Shaping a helical minibinder for a phage gp6-like head-tail connector protein

How does a small helical protein cover a surface where aliphatic and aromatic side chains lie among charged ones? Burying nonpolar surface is generally favorable, while taking water away from a charge is costly unless a partner replaces it. This site on the target, a phage gp6-like head-tail connector protein, poses that problem for an 89-residue minibinder. Every structure here is modeled, so each effect on binding is a prediction rather than a measurement.

Target sequence: MAQYVTLEELKQHLNVDFDTDDTYISGLIEPVQLVIESYLNAPLDTFVKDNKIDARIWHAVRILVANYYANREEVTFATPNIIPGHVMLLLQPLKRYT

Starting binder sequence: SESIPQKYQRLLQEALQRLKNMKDKYGEYLSQEEMMELLGLMLETKKLLQEVEEDPDSKELQAQFEEKFDEFEKRFDEVLEEAEEKANQ

This is the structural model for those sequences.
């Protein structure tokens, strides 16, 4: 699966200026993208235009990685909590129902 | 001579690949809830790996990782078996 967000973009979003967590942060990208793909019910590459992923997906990846990295919900990643409501609202126009 | 953190990283990478393969092959028989549940267990296990890497000699953290990874594997096998049954009906 292609990665649509870079480690550098994520570190800038997270305000992380050290390298110690690079492997952990990078390792969150693909699982988070799979969460979004499962919600949208379509492969993420269908939302790529001119070699750029849809901006709503790009923002969703960054938000979800930040949530998991910051330990904001120490917790279960049970379905109701895995995608916050404002992220669902952002992604909802892209969702496929077939 | 693989270290414990290296072993755990390999297990998680292999599990992610198995999850992707199941989704590719049986995606129409998998619910959103099942996929989210499995991904959640994987993310929890990945967080425990980070903790193990920071304290590799902690038997408590190793046990926590192994318990969560076993929970993922058990749930993965159940979901896969159900998807295979649906595909064969």
């Amino acid at each position: 699966m292609a990665q649509y967000v870079t480690l550098e973009e994520l570190k800038q979003h997270l305000n992380v200026d050290f390298d110690t967590d690079d492997t952990y942060i990078s390792g969150l990208i693909e699982p988070v993208q799979l969460v979004i793909e499962s919600y949208l019910n379509a492969p993420l590459d269908t939302f790529v235009k001119d070699n750029k992923i849809d901006a709503r997906i790009w923002h969703a990846v960054r938000i979800l990685v930040a949530n998991y990295y910051a330990n904001r919900e120490e917790v279960t990643f049970a379905t109701p909590n895995i995608i916050p409501g404002h992220v669902m609202l952002l992604l909802q126009p892209l969702k496929r129902y077939t | 001579s693989e270290s414990i953190p290296q072993k755990y990283q390999r297990l998680l990478q292999e599990a992610l690949q198995r999850l992707k393969n199941m989704k590719d092959k049986y995606g129409e028989y998998l619910s959103q809830e099942e996929m989210m549940e499995l991904l959640g267990l994987m993310l929890e296990t990945k967080k425990l790996l980070q903790e193990v890497e920071e304290d590799p000699d902690s038997k408590e953290l190793q046990a926590q990782f192994e318990e969560k990874f076993d929970e993922f594997e058990k749930r993965f096998d159940e979901v896969l078996e159900e998807a295979e049954e649906k595909a064969n009906q």

All edits are in the binder. Each variant is compared with the working design, the best so far, which is initially the starting sequence.

1. What does L to F at position 39 do? Predicted affinity falls sharply. Binder L39, on helix 2, rests against target L34 and V35, whereas the variant cannot be placed reliably on the target. Both side chains are nonpolar, so the likely difficulty is the size and flat shape of the ring.

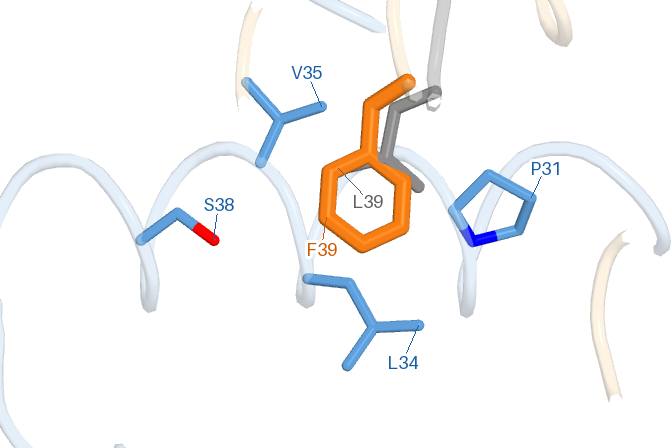
L to F at position 39, with the old side chain in gray, the new one in orange and target P31, L34, V35 and S38 in blue. These views use one predicted model apiece and draw its polar contacts as dashes; a bond that most other predictions lack is treated as absent in the text.

2. What follows from K to H at position 20 with E to D at position 44? Predicted binding is greatly reduced. Binder K20, on helix 1, forms a salt bridge with target E30, while E44, on helix 2, only grazes target V75 and F77. Histidine is shorter and mostly neutral, so it probably loses the bridge, but the variant's placement is uncertain and neither edit is isolated.

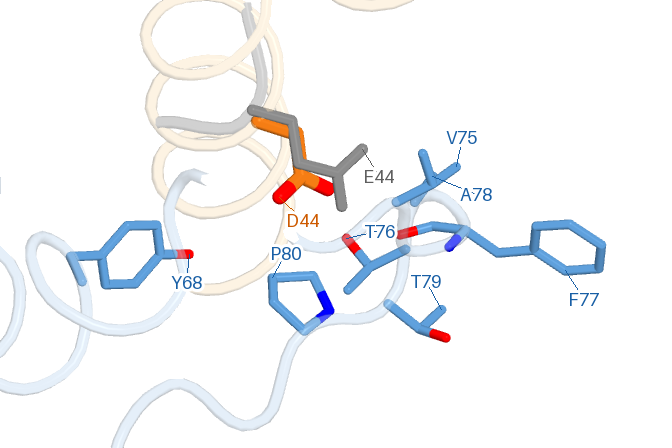
E to D at position 44, with target residues including V75, T76 and F77.

3. How does L to P at position 43 fare? The variant is a far poorer predicted binder, with no dependable bound arrangement. Binder L43 reaches from the middle of helix 2 to target P31 and Y68. Proline lacks both that reach and a backbone amide hydrogen, so it may disturb the helix as well as the packing.

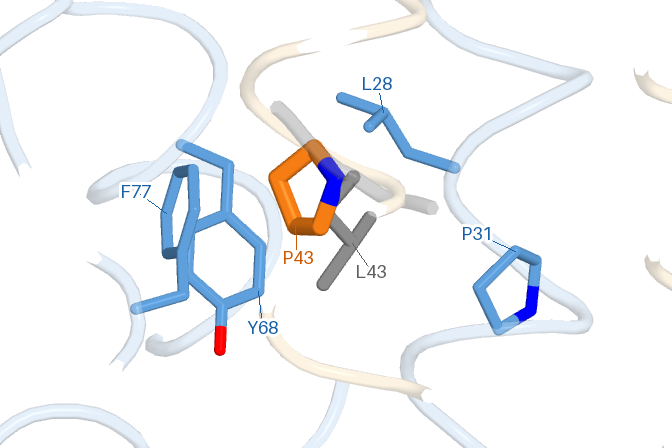
L to P at position 43, laid onto the working design's pose, with target L28, P31, Y68 and F77.

4. What about K to L at position 20 with L to H at position 43? The pair is predicted to be strongly deleterious. Leucine cannot form the salt bridge to target E30, and histidine brings polar atoms where leucine meets target P31 and Y68. Either could matter, and the modeled complex is too uncertain to tell.

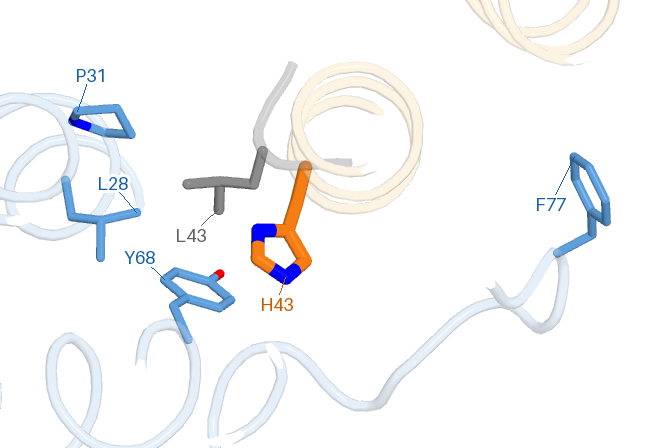
L to H at position 43, with target L28, P31, Y68 and F77.

5. What comes of E to H at position 33 with M to G at position 36? Predicted affinity is much lower, and no clear binding mode emerges. On helix 2, E33 merely brushes target T79, but M36 lies among target V35, S38, Y39, T79, I82 and I83. Glycine would vacate that patch and loosen the helix, a plausible cause, although the histidine may contribute.

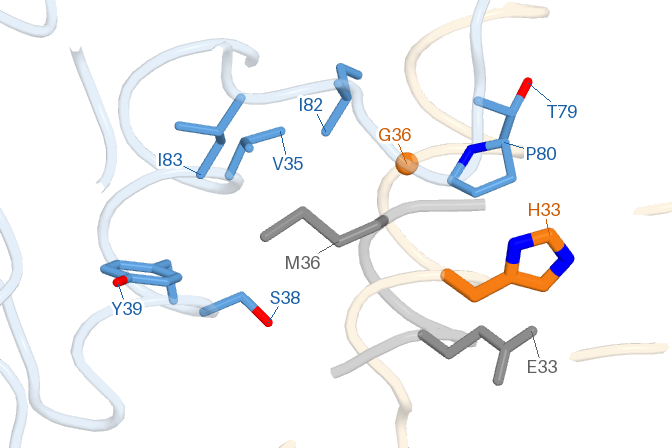
M to G at position 36 and E to H at position 33, with target residues including Y39, T79 and I82.

6. What does M to R at position 36 do alone? Predicted affinity drops steeply, and the binder has no trustworthy placement. Arginine is long and flexible like methionine, but its charged tip is presumably costly to bury beside target V35, I82 and I83.

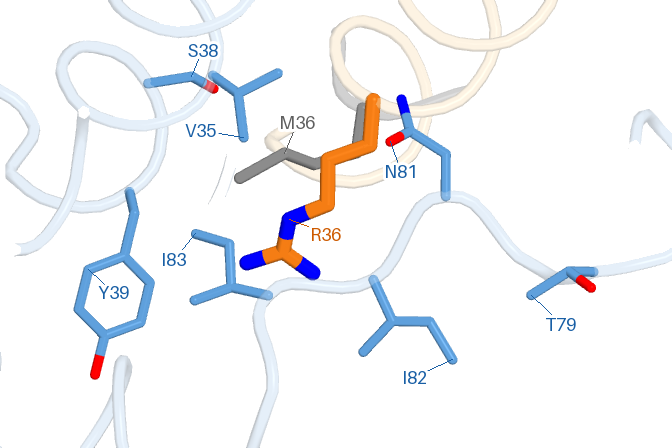
M to R at position 36, with target residues including V35, Y39, I82 and I83.

7. How do M to Q at position 36 and L to S at position 43 fare together? Predicted binding is severely reduced. Polar groups replace the nonpolar side chains facing target I82 and I83 at one spot and P31 and Y68 at the other. Lost hydrophobic burial is a reasonable inference, though the new contacts cannot be read with confidence.

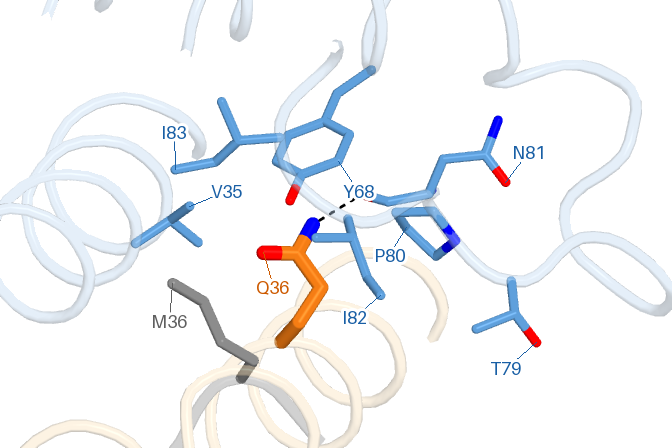
M to Q at position 36, with target residues including V35, T79, I82 and I83.

8. What follows from E to H at position 33 with E to M at position 44? This is a much poorer predicted binder, without a reliable docking arrangement. Binder E33 has only marginal contact with target T79, as does binder E44 with target V75 and F77. These contacts do not explain so large a loss.

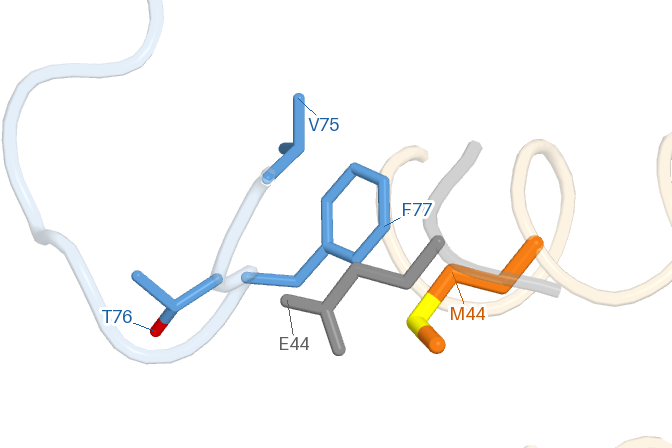
E to M at position 44, with target V75, T76 and F77.

9. What about M to Y at position 42 with E to K at position 54? Predicted binding is improved, and this becomes the working design. On helix 2, M42 has no lasting target contact, whereas Y42 lies against target P31. Binder E54 sits near the like charge of target D21, but K54 also has a like-charged neighbor, target R72. Ring packing on proline or relief of acid repulsion could help, and the two are not separated.

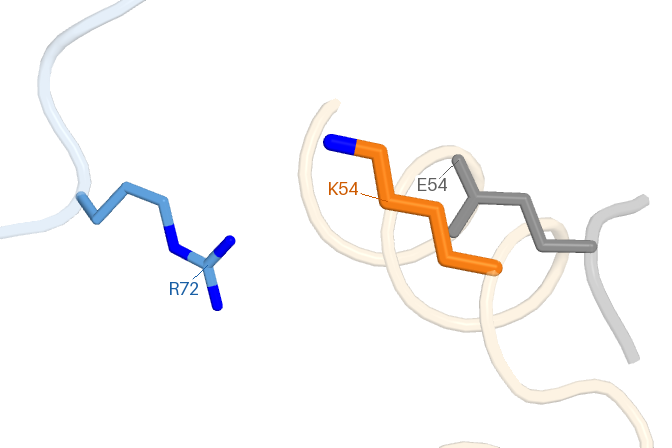
E to K at position 54, with target R72.

10. What comes of K to L at position 20 with K to E at position 74? Predicted affinity is lower. Binder position 20 trades its salt bridge with target E30 for nonpolar contact with target L34. Binder position 74, on helix 3, has no steady contact either way. The lost bridge is the more direct explanation, though the binder's more negative overall charge may also count.

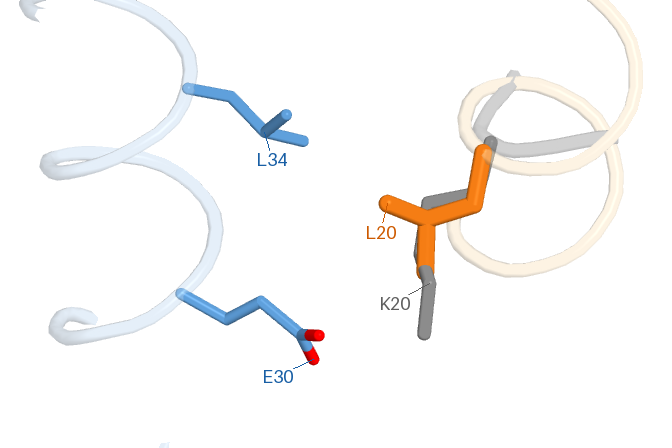
K to L at position 20, with target E30 and L34.

11. How do K to Y at position 23 and Q to K at position 32 fare? Predicted affinity falls a long way. On helix 1, the salt bridge from K23 to target E37 gives way to tyrosine packing against target L34 and E37. On helix 2, Q32 hydrogen-bonds to the backbone of target S38 and Y39. Its replacement still touches S38 but loses those bonds and approaches the like charge of target K95. Each edit gives up a polar partnership, so both may be costly.

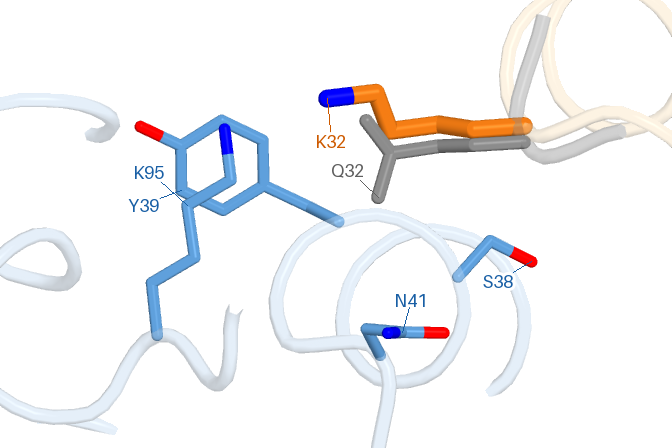
Q to K at position 32, with target S38, Y39, N41 and K95.

12. What follows from M to V at position 36 with K to W at position 47? Predicted binding is reduced. The shorter V36 keeps contact with target I82 and I83 but not S38 and Y39. On helix 2, W47 leans on target R72 as lysine does, but loses the hydrogen bond to the backbone of target N71. This variant alone cannot say which loss matters.

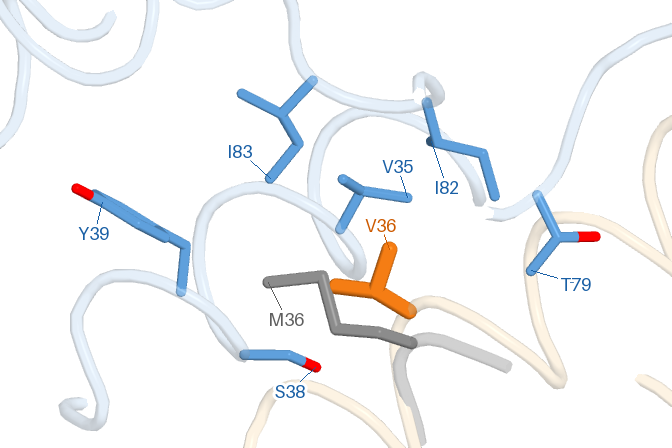
M to V at position 36, with target residues including S38, Y39, I82 and I83.

13. What about L to A at position 43 with K to Y at position 46? The combination is predicted to be deleterious. Binder A43 retains target Y68 but loses P31. Binder K46 lies along target Y24, G27 and L28, while Y46 covers target T23, Y24 and G27 and hydrogen-bonds to the T23 backbone. The binder also shifts: its M36 leaves target Y39, its L39 leaves target L34, and its D24 nears the like charge of target E37. New contacts, including some with target S38, apparently do not compensate.

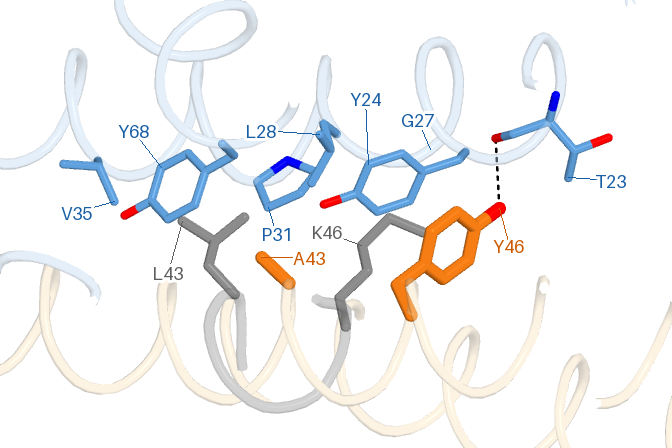
K to Y at position 46 and L to A at position 43, with target residues including T23, Y24, P31 and Y68.

14. What comes of E to A at position 51 with E to A at position 81? Predicted affinity rises, and both edits are carried forward. Binder E51, on helix 2, only skims target R72, and E81, on helix 3, has no steady partner. Neither alanine makes lasting contact. Elsewhere, binder E44 gains a hydrogen bond to the target T76 backbone, binder K47 meets target Y68, and binder L48 meets target V75. The benefit seems indirect, perhaps through reduced negative charge or alanine's preference for helices.

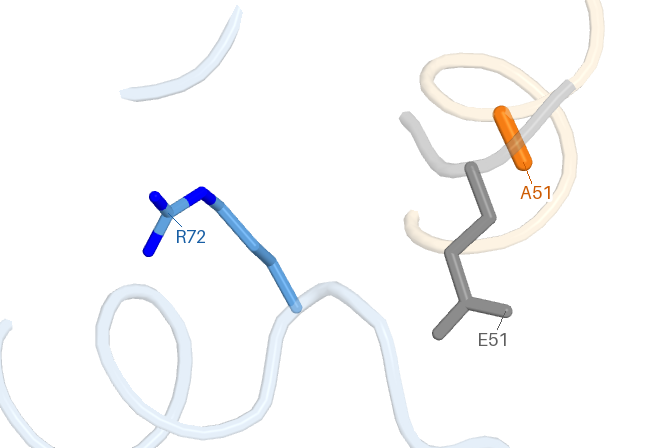
E to A at position 51, with target R72.

15. What does K to L at position 46 do? It gives a better predicted binder and joins the working design. Lysine contacts target Y24, G27 and L28, and leucine contacts Y24 and L28. Binder K47 moves from target Y68 to N71, binder L16 loses target P31, and the hydrogen bond to target T76 disappears. The gain therefore probably reflects better chemistry, with an uncharged side chain covering a nonpolar patch.

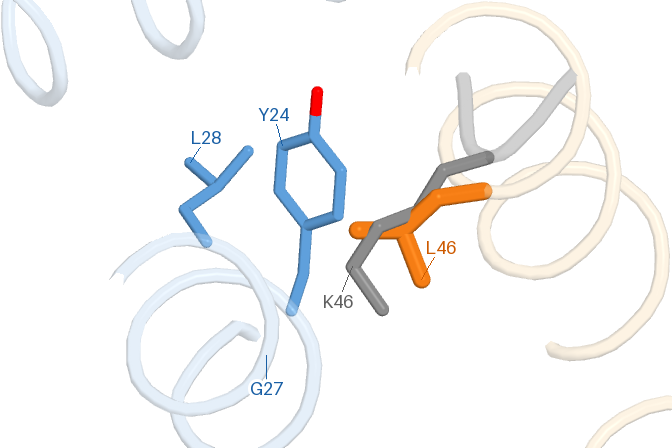
K to L at position 46, with target Y24, G27 and L28.

16. How does E to Y at position 44 fare? Predicted affinity is higher, so the edit is kept. Binder E44 touches target F77, while Y44 spans target E74 and F77, plausibly offering more packing surface without setting one acid near another. Binder K47 exchanges packing on target N71 for contact with target Y24 and hydrogen bonds to the backbone of target Y68 and Y69. These gains appear to outweigh the packing that binder L16 and K20 lose on target E30.

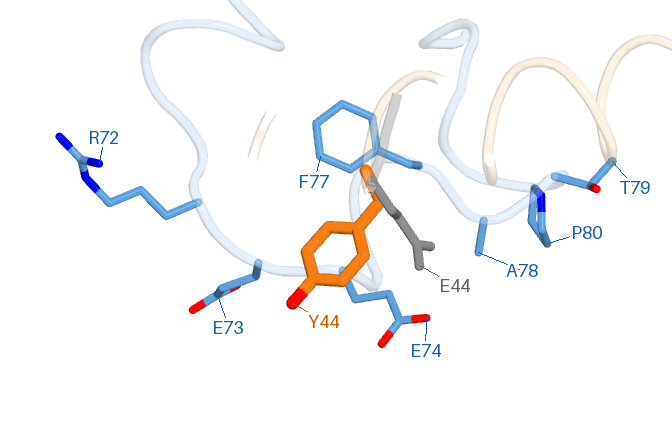
E to Y at position 44, with target residues including E73, E74 and F77.

17. What does M to V at position 36 do alone? Predicted binding is essentially unchanged, and the working design keeps methionine. Binder M36 nestles against target V35, S38, Y39, I82 and I83, whereas valine only brushes target S38, T79, I82 and I83. Binder L16 and K20 regain packing on target E30, which may compensate. A smaller nonpolar residue thus seems tolerable, pointing to tryptophan as the problem in variant 12, although the backgrounds differ.

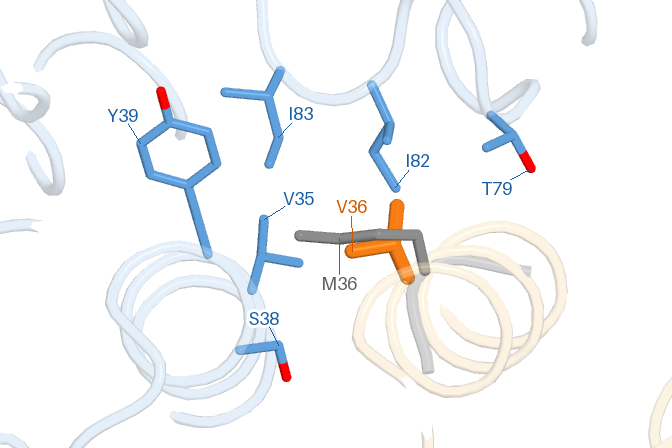
M to V at position 36, with target V35, S38, Y39, T79, I82 and I83.

18. What follows from Y to M at position 44 with L to K at position 46? Predicted binding is greatly reduced. Binder M44 keeps target F77 but loses E74, and binder K46 brings a charge back to target Y24, G27 and L28. Binder K47 loses its hydrogen bond to target Y68, though binder K20 regains packing on target E30. Both replaced residues are individually favored in variants 15 and 16, so both edits probably contribute.

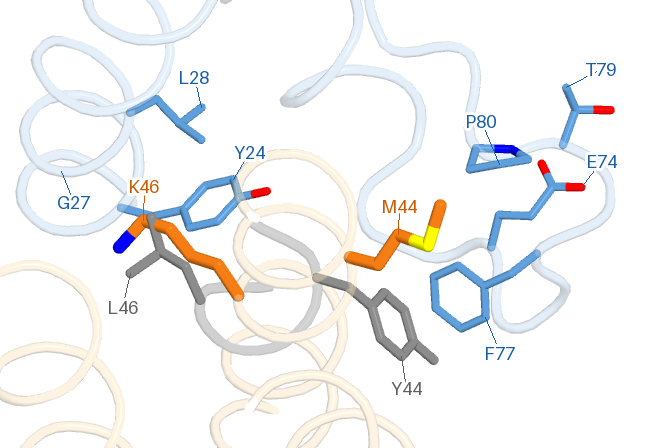
Y to M at position 44 and L to K at position 46, with target residues including Y24, L28, E74 and F77.

The best design overall is variant 16, a far better predicted binder than the start, with a confidently modeled interface. It carries Y42, Y44, L46, A51, K54 and A81.

Final binder sequence: SESIPQKYQRLLQEALQRLKNMKDKYGEYLSQEEMMELLGLYLYTLKLLQAVEKDPDSKELQAQFEEKFDEFEKRFDEVLAEAEEKANQ

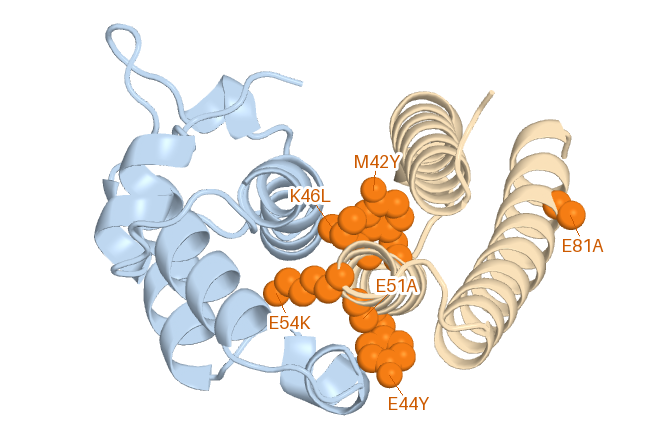
The whole final complex, with the target in pale blue, the binder in pale orange and the side chains that differ from the start as orange spheres.

The predictions favor a nonpolar face along binder helix 2: methionine or valine at position 36 near target I82 and I83, leucine at 39 against target L34 and V35, leucine at 43 against target P31, Y68 and F77, and leucine at 46 over target Y24, G27 and L28. Tyrosine at 44 extends this face to target E74 and F77. Tyrosine at 42 covers target P31, though its support comes only from a paired edit.

Around that face, the models favor matched polar groups. Binder K20, K23, K54 and K68 form salt bridges with target E30, E37, D21 and E74, respectively, in the final complex. Binder Q32 and Q50 hydrogen-bond to target K95 and D21, and binder K47 to the backbone of target Y68, Y69 and N71. Alanines at binder positions 51 and 81 are jointly preferred to glutamates.

The predictions argue most directly against arginine at binder position 36, phenylalanine at 39, proline at 43 and lysine at 46. With less certainty, because the edits come in pairs, they also discourage glycine or glutamine at 36, small or polar residues at 43, and giving up the polar partnerships at 20, 23, 32 and 47.